# Reading an antibody interface with an ester cyclase

The target is an ester cyclase from Actinomycetes: MEVLDGLYRRWLFEVWNGDFGVTGQILAPDFTGHWPNLEVRGPAEAADQVRRSHEYFTGVRTSLDVGPVIDGSGGDGMVAAGWSFHGAYRGGIPGATAEPGTPVSFRGQDIFRARDGRFAEYWVVSDVMGMMTALGALG

The starting binder is an antibody Fv: VH: QVQLQQSGAELVKPGASVKLSCKASGYGGILDASYWVKQRPGQGLEWIGEIIWYIGKTNFNEKFKSKATLTVDKSSSTAYMQLSSLTSEDSAVYYCTRGGFEMYWGQGTLVTVSA VL: DIQMTQSPASLSVSVGETVTITCRASENIKRVLAWYQQKQGKSPQLLVYAADKLKDGVPSRFSGSGSGTQYSLKINSLQSEDFGSYYCQHLYRPPYTFGGGTKLEIK

Backbone model:
């Protein structure tokens, strides 16, 4: 319970706030991440996936809206949470018509499976379509 | 990791059409786009146009709007550019790139238009 | 369409010198600009994005700067592998036009 809560808060608030190397501390070496239409393997690829959002947005911050809901004991179990992403559009997203500096926010949900005190598997769904619509990238 | 593999060199006659391909590995998100770029021998780079993979939306440099047609085949992870009514002015290397700031470039395809 | 005016068109310089290449946009592009290096016979490669962000793996002797309509790429302490052509491109709104290029040659 306490261990998994701590792991999740490091993911949401440290990794997503730009401390990308933290993935090496909280994710298992055999980590598998399930982003929409993309399979991510290992802590380094997970860090790269998060880093991409900082290329298109400035002032990135996250908030924890729901949970985390934890089912497990010690360093093993499941973590589920609802979150919000906030930032300002930097520019460069293909097809987008919004001005650089446009505020952006969207919500999402995380599910993690933990093993031996580290996250081993991850599922994420987020309202990226709503974000792309707000930026005018969908026409 | 993103990799772009382009089709081989083309030798074509004036008035013909040619369809160039760009196999894109590592694409997987709604932000994925293909840009196409022309470079004549000894000349600079010209942006031809783009296609957004998720929705099929295209935007063109007006100079190329009637020359180029862009498509994608998601099942083979391949972007295509067809060039029509070829003239000697179309002889160039054509690059495909990943759109946006994480720009990856294919190796280029040489098109030579010769009678 | 946004026009990108790049200067100089060519430079003849020695290893160890500092070089500055400029691009002027015909309107404010809000720092949505990239710089590329193209070596002879090769595809262009990204050096700088968002006006001043260095792509991972690019040597720190490269730097980008600028805002509004005026942008620069600086190469400190030029090395032999830096010779080639350089291009700017805006990514602000389509068409995403390139500058005319700068050819950097050994003196």
């Amino acid at each position: 319970m306490e261990v998994l809560d701590g792991l999740y808060r490091r993911w949401l608030f440290e990794v997503w706030n730009g401390d990308f190397g933290v993935t090496g501390q909280i994710l298992a070496p055999d980590f598998t991440g399930h982003w929409p239409n993309l399979e991510v393997r290992g802590p380094a690829e997970a860090a790269d996936q998060v880093r991409r959002s900082h290329e298109y947005f400035t002032g990135v911050r996250t908030s924890l809206d729901v949970g985390p809901v934890i089912d497990g004991s010690g360093g093993d179990g499941m973590v589920a949470a609802g979150w919000s992403f906030h930032g300002a559009y930097r520019g460069g997203i293909p097809g987008a018509t919004a001005e650089p500096g446009t505020p952006v926010s969207f919500r999402g949900q995380d599910i993690f499976r933990a093993r031996d005190g580290r996250f081993a598997e991850y599922w994420v769904v987020s309202d990226v379509m709503g974000m792309m619509t707000a930026l005018g990238a969908l026409g | 990791q993103v990799q772009l593999q382009q089709s081989g060199a083309e030798l074509v006659k004036p008035g013909a059409s040619v369809k160039l391909s760009c196999k894109a590995s590592g694409y997987g998100g709604i932000l994925d786009a293909s840009y196409w770029v022309k470079q004549r021998p000894g000349q600079g780079l010209e942006w031809i146009g783009e296609i957004i993979w998720y929705i099929g939306k295209t935007n063109f440099n007006e100079k190329f709007k009637s020359k180029a047609t862009l498509t994608v085949d998601k099942s083979s992870s391949t972007a295509y550019m067809q060039l029509s009514s070829l003239t000697s002015e179309d002889s160039a290397v054509y690059y495909c790139t990943r759109g946006g700031f994480e720009m990856y470039w294919g190796q280029g395809t040489l098109v030579t238009v010769s009678a | 369409d946004i026009q990108m005016t790049q200067s100089p068109a060519s430079l003849s310089v020695s290893v160890g010198e500092t070089v500055t290449i400029t691009c002027r946009a015909s309107e404010n592009i809000k720092r949505v600009l990239a710089w590329y290096q193209q070596k002879q016979g090769k595809s262009p490669q990204l050096l700088v994005y968002a006006a001043d962000k260095l792509k991972d793996g690019v040597p720190s002797r490269f730097s980008g700067s600028g805002s509004g309509t005026q942008y620069s790429l600086k190469i400190n302490s030029l090395q032999s592998e830096d010779f080639g052509s350089y291009y700017c491109q805006h990514l602000y709104r389509p068409p995403y036009t390139f500058g005319g290029g700068t050819k950097l040659e050994i003196k």

The site combines a helix bearing target R52, E55 and Y56, a loop from target R90 to P100, and a hydrophobic patch around target V128, M132 and L138. The heavy chain reaches all three, while the light chain meets mainly the loop.

All structures and changes in binding described here come from computation, not measurement. Binder residues are labelled heavy or light, and numbering runs sequentially along each chain. Each variant is compared with the parent sequence, the best design up to that point.

## Heavy-chain loops near target R52

Here heavy D32H/R98N is examined, and predicted binding is greatly diminished. In the parent sequence, heavy D32 grazes target R52, and heavy R98 puts a positive charge close to that same arginine. Removing a like charge looks attractive, but the variant cannot be placed reliably on the target, so no new contacts are available to explain the loss.

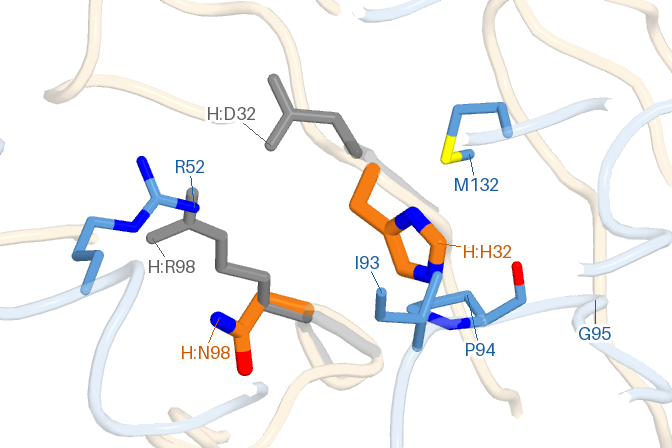
Heavy D32H/R98N is overlaid on the parent pose, with old side chains gray, new ones orange, and target R52, I93, P94, G95 and M132 blue. These views use one predicted model apiece and draw its polar contacts as dashes; a bond that most other predictions lack is treated as absent in the text.

If heavy G28N/G99V is introduced, binding is expected to weaken sharply. Heavy G28 lightly touches target P36 and N37, and heavy G99 does the same at target Y56 and P94. The variant has no dependable bound structure. Glycine allows tight turns and close approaches, which one or both positions may need.

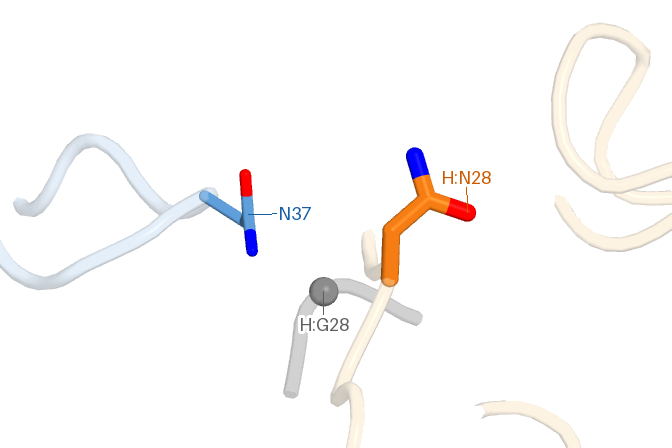
Heavy G28N is overlaid on the parent pose beside target N37.

Upon heavy L31I/M103K, the complex is predicted to form more readily. Heavy L31 packs against target I93 and M132, whereas isoleucine meets target R52, Y56 and M132. Heavy M103 has no steady partner, but lysine forms a salt bridge with target E55. Both substitutions thus engage the helix, which may outweigh heavy I30 losing target M132, although their contributions cannot be separated. Both enter the parent sequence.

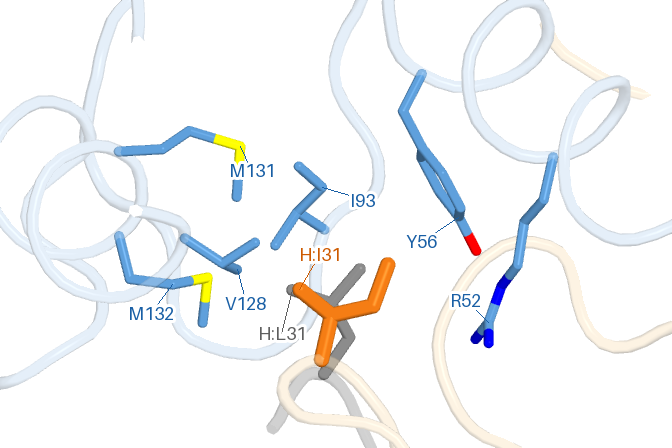
Heavy L31I is shown among target R52, Y56, I93 and M132.

Per the model, heavy Y27N/R98T lowers affinity by a wide margin. Heavy Y27 only brushes target N37 and L38, while heavy R98 rests against target R52 despite their like charges. No reliable pose emerges for the variant. Both replacements of heavy R98 accompany this result, hinting that the arginine supports the loop's shape, but neither is tested alone.

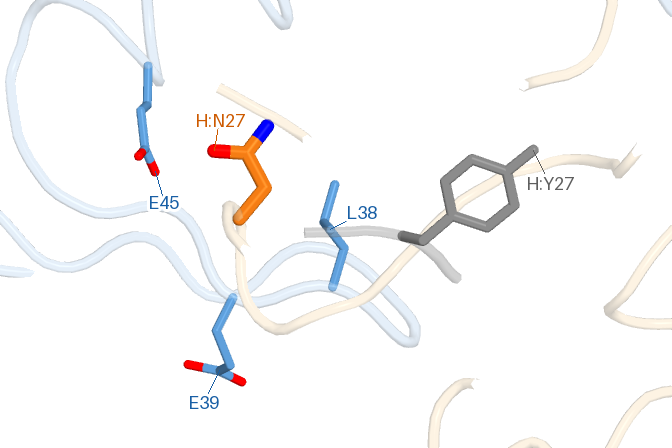
Heavy Y27N is overlaid on the parent pose near target L38, E39 and E45.

## CDR-H3 between the target helix and loop

For heavy F101W with light K53V, the computed result is a gain in binding over the parent sequence. Heavy F101 lies against target Y56, G91 and G92. Tryptophan keeps these partners, extends to target E55 and R90, and hydrogen bonds to the backbone of target E55 and G91, with a further backbone-to-backbone bond to target G92. The backbones of heavy G28 and G100 also gain bonds to target R52 and Y56, respectively.

Light K53V removes a positive charge near target R90, leaving a glancing contact, while light A50 loses its packing on that arginine. The larger ring, reduced repulsion or both could account for the gain. Both substitutions are carried forward.

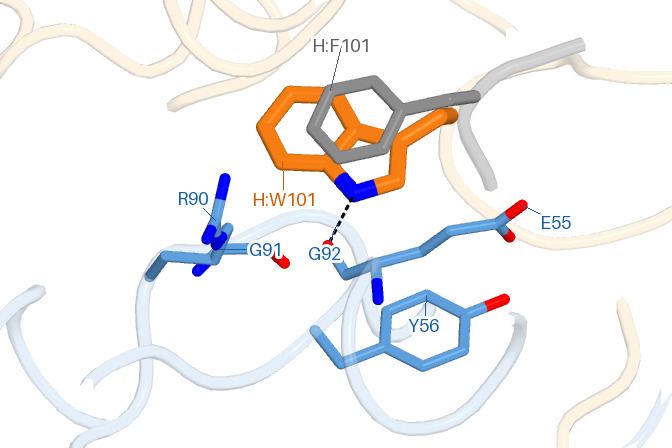
Heavy F101W is shown with target E55, Y56, R90, G91 and G92.

Here the variant is heavy I31M/W101Y, and modelled binding is diminished. Methionine keeps target I93 and M132 but loses the isoleucine's contact with target Y56. Tyrosine still covers target Y56, G91 and G92, and its backbone bonds to target Y56, but the tryptophan's bonds to the target backbone disappear. Heavy Y54 also loses contacts with target P94 and M132. A new salt bridge from heavy D32 to target R52 apparently cannot compensate.

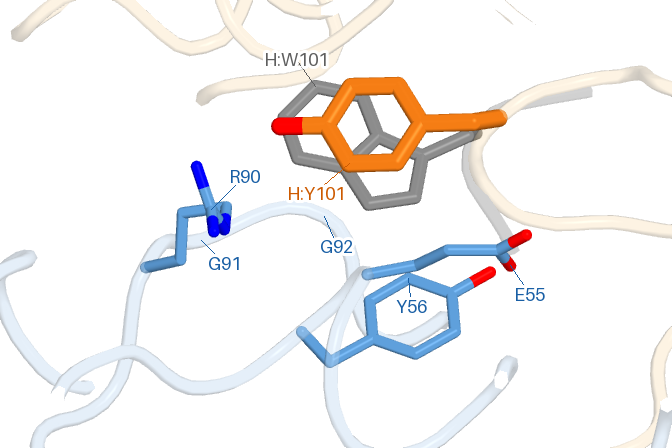
Heavy W101Y is shown against target E55, Y56, R90, G91 and G92.

If heavy G100A is introduced, binding is predicted to improve. Glycine offers a backbone hydrogen bond to target Y56, whereas alanine packs against target E55 and Y56. Neighbouring heavy W101 gives up its packing on target Y56 and R90 and its bond to target G91. The gain belongs to this single substitution, perhaps because the methyl group fills a small space against the helix or steadies the loop. Heavy A100 joins the parent sequence.

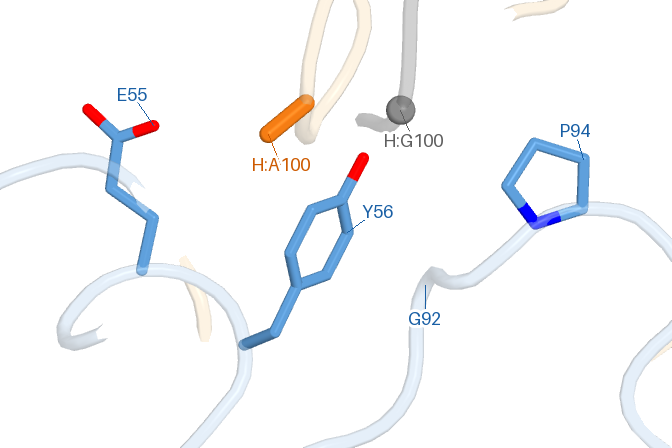
Heavy G100A is shown with target E55, Y56, G92 and P94.

## Around target P94 and E55

Upon heavy Y35E, the modelled complex forms less readily. Tyrosine makes marginal contact with target P94, and glutamate finds no steady partner. Contacts shift nearby: heavy A100 trades target E55 for P94, and heavy I31 loses target M132. The ring may help support the binding loops, a job for which a charged side chain is poorly suited.

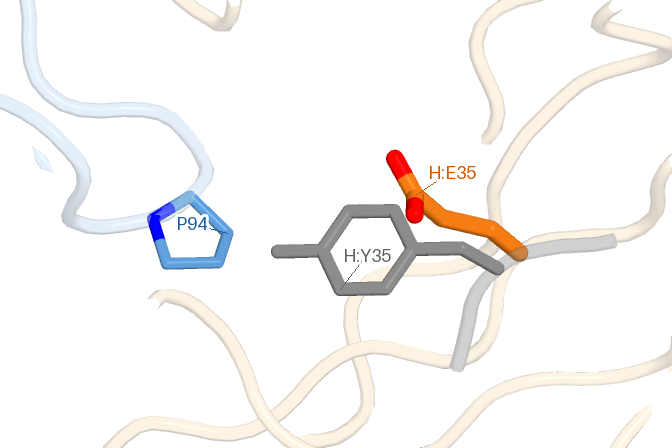
Heavy Y35E is shown beside target P94.

Per the model, the framework substitution light Y49R lowers affinity severely. Both side chains lie against target E55, but arginine makes no salt bridge there and brings its charge close to target R90. Heavy K103 also loses its packing on target E55. Repulsion is a plausible cause, and a reminder to check an acidic residue's neighbours before offering it a positive charge.

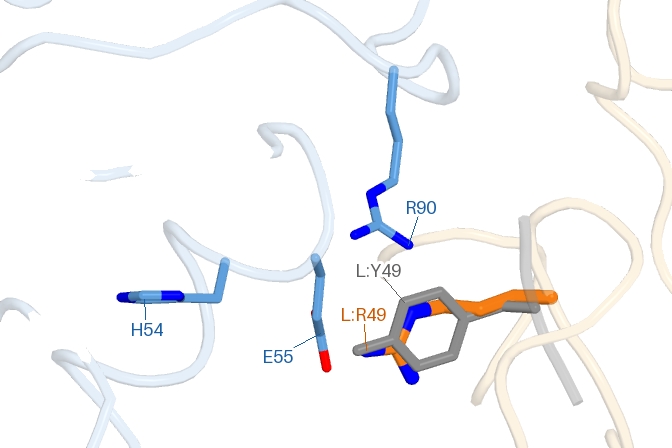
Light Y49R is shown with target H54, E55 and R90.

For heavy I31V, predicted binding is on a par with the parent sequence. Valine retains target Y56 and M132 but no longer reaches target I93, while heavy Y27 gains a hydrogen bond to target R52. A smaller beta-branched side chain seems sufficient, but with no clear gain, isoleucine stays.

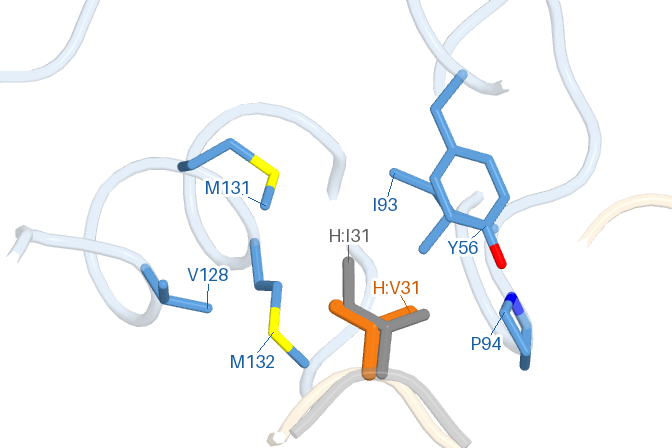
Heavy I31V is shown among target Y56, I93, P94 and M132.

Here heavy I31L/E50V is examined, and computed binding is reduced. Leucine touches target Y56, I93 and M132 just as isoleucine does, and heavy position 50 only skims target P94 before and after. These contacts do not explain the loss. It may be indirect, since heavy Y54 loses its bond to the target P94 backbone and exchanges target M132 and L138 for M129.

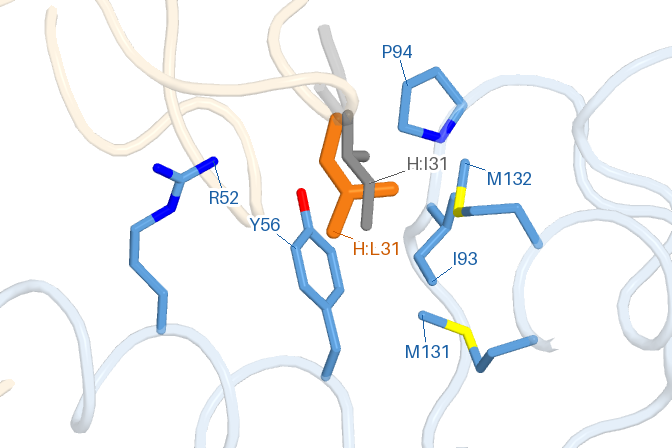
Heavy I31L is shown among target R52, Y56, I93 and M132.

## The flanking loops of both chains

If heavy G28R and light V32Y are introduced, binding is expected to weaken greatly. Arginine preserves the backbone bond to target R52 and adds packing on target L38. Tyrosine keeps the valine's contacts with target G91 and P100 and bonds to the backbone of target A98. However, heavy A100 and W101 both lose interactions with target E55, suggesting that added bulk on the flanks disturbs CDR-H3.

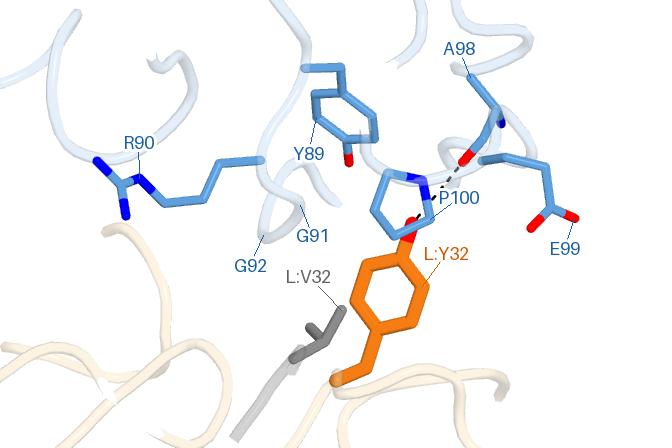
Light V32Y is shown with target G91, A98, E99 and P100.

Upon heavy G28N/Y54I, the complex is predicted to form less readily. Asparagine keeps the backbone bond to target R52 and picks up target L38. Heavy Y54 bonds to the target P94 backbone and packs against target P94, M132 and L138, whereas isoleucine holds no steady contact. Heavy I30 and I55 also let go of the hydrophobic patch. Losing the tyrosine looks the likelier cause, though heavy G28N appears in an earlier loss too.

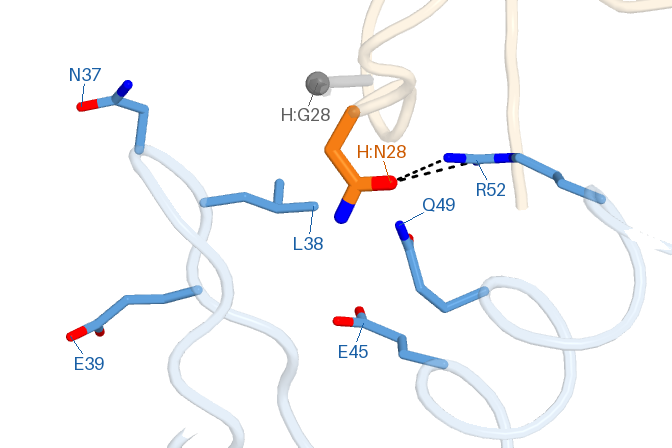
Heavy G28N is shown near target N37, L38, Q49 and R52.

Per the model, heavy G29Q/K103R probably leaves affinity about the same. Glutamine replaces the glycine's faint contacts with a hydrogen bond to target Q49. Arginine retains the salt bridge to target E55 but presses against the like-charged target R52. That residue gains a salt bridge with light D56 and loses its bond to heavy G28. The effects may cancel, and the parent sequence stands.

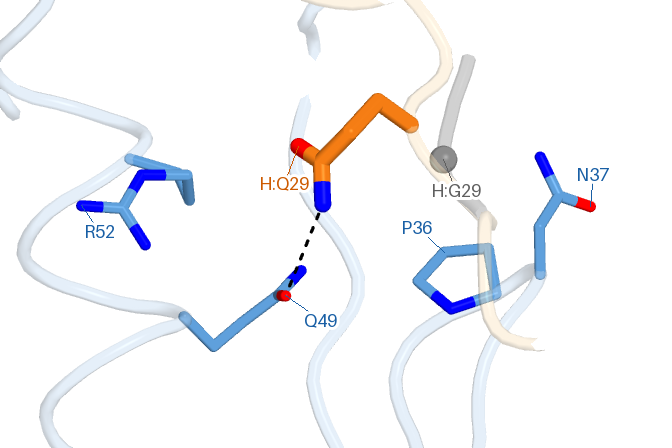
Heavy G29Q is shown with target P36, N37, Q49 and R52.

For light Y92R, the computed result is parity in binding with the parent sequence. Tyrosine hydrogen bonds to target E99 and packs against target E99 and P100, while arginine offers a salt bridge to target E99 instead. The exchange appears even, and tyrosine is retained.

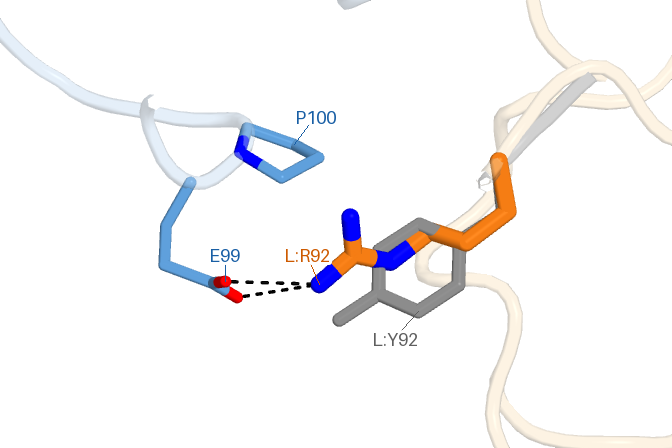
Light Y92R is shown beside target E99 and P100.

Here heavy I52D is examined, and predicted binding falls steeply. Isoleucine rests on target P94, but aspartate pairs with target R90 in a different binding pose. A carboxylate is a poor partner for a nonpolar proline ring, so the new salt bridge likely comes at the cost of the original fit.

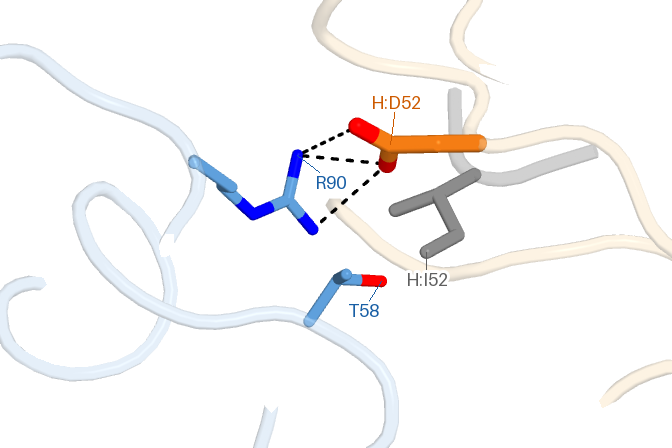
Heavy I52D is shown near target T58 and R90, with the parent binder overlaid on the new pose.

If heavy Y27D and light V32I are introduced, binding is expected to weaken. Aspartate turns a marginal contact with target R52 into a salt bridge and also meets target L38. Isoleucine keeps target P100 but loses target G91, while light Y92 stops packing on target E99 and P100 and heavy I30 leaves target V128. The lost packing may outweigh the new charge pair, though neither substitution is isolated.

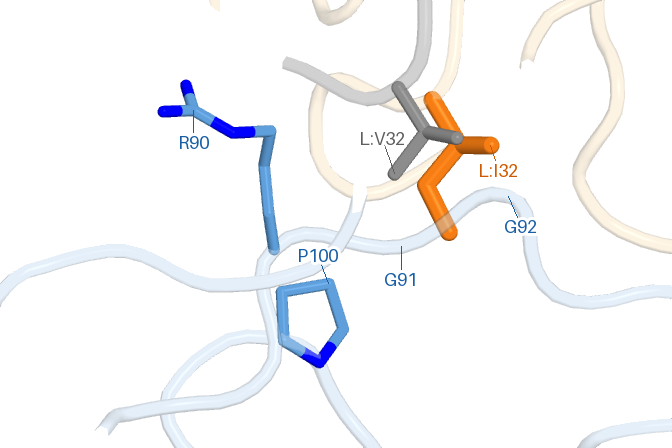
Light V32I is shown with target R90, G91, G92 and P100.

## The interface as a whole

The best design carries heavy L31I/G100A/F101W/M103K and light K53V, and it is predicted to bind far better than the starting binder.

Its sequence is: VH: QVQLQQSGAELVKPGASVKLSCKASGYGGIIDASYWVKQRPGQGLEWIGEIIWYIGKTNFNEKFKSKATLTVDKSSSTAYMQLSSLTSEDSAVYYCTRGAWEKYWGQGTLVTVSA VL: DIQMTQSPASLSVSVGETVTITCRASENIKRVLAWYQQKQGKSPQLLVYAADVLKDGVPSRFSGSGSGTQYSLKINSLQSEDFGSYYCQHLYRPPYTFGGGTKLEIK

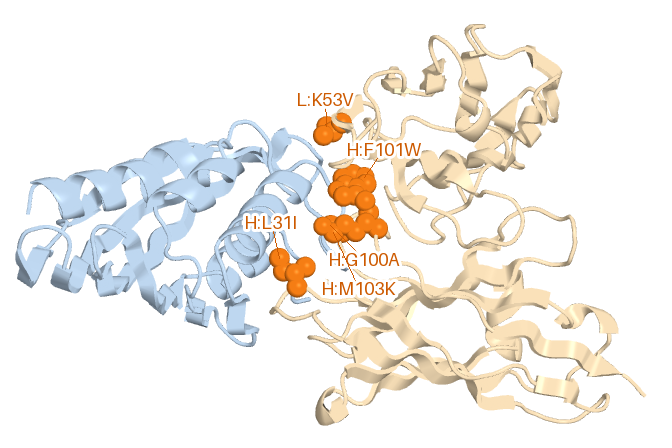
The final complex is shown with the target pale blue, the binder pale orange, and side chains that differ from the start as orange spheres.

At the target helix, the predictions favor a closely fitted CDR-H3: alanine at heavy 100 against target E55 and Y56, tryptophan at heavy 101 spanning target E55 and G91, and a positive side chain at heavy 103 paired with target E55. Of these, only the alanine's benefit is shown in isolation.

Across the loop and hydrophobic patch, they favor isoleucine or valine at heavy 31, a nonpolar side chain at heavy 52 against target P94, and tyrosine at heavy 54 linking loop to patch. In the light chain, the preferred design has compact valines at 32 and 53 and keeps light K30 paired with target E99, while light 92 accepts tyrosine or arginine.

The predictions argue against acidic residues at heavy 35 or 52 near target P94, and against arginine at light 49 near target R90. Paired substitutions also suggest caution about replacing heavy R98 or enlarging heavy G28, heavy G99 or light V32. On this target, the predictions favor preserving the existing packing over adding a hydrogen bond or salt bridge at its expense.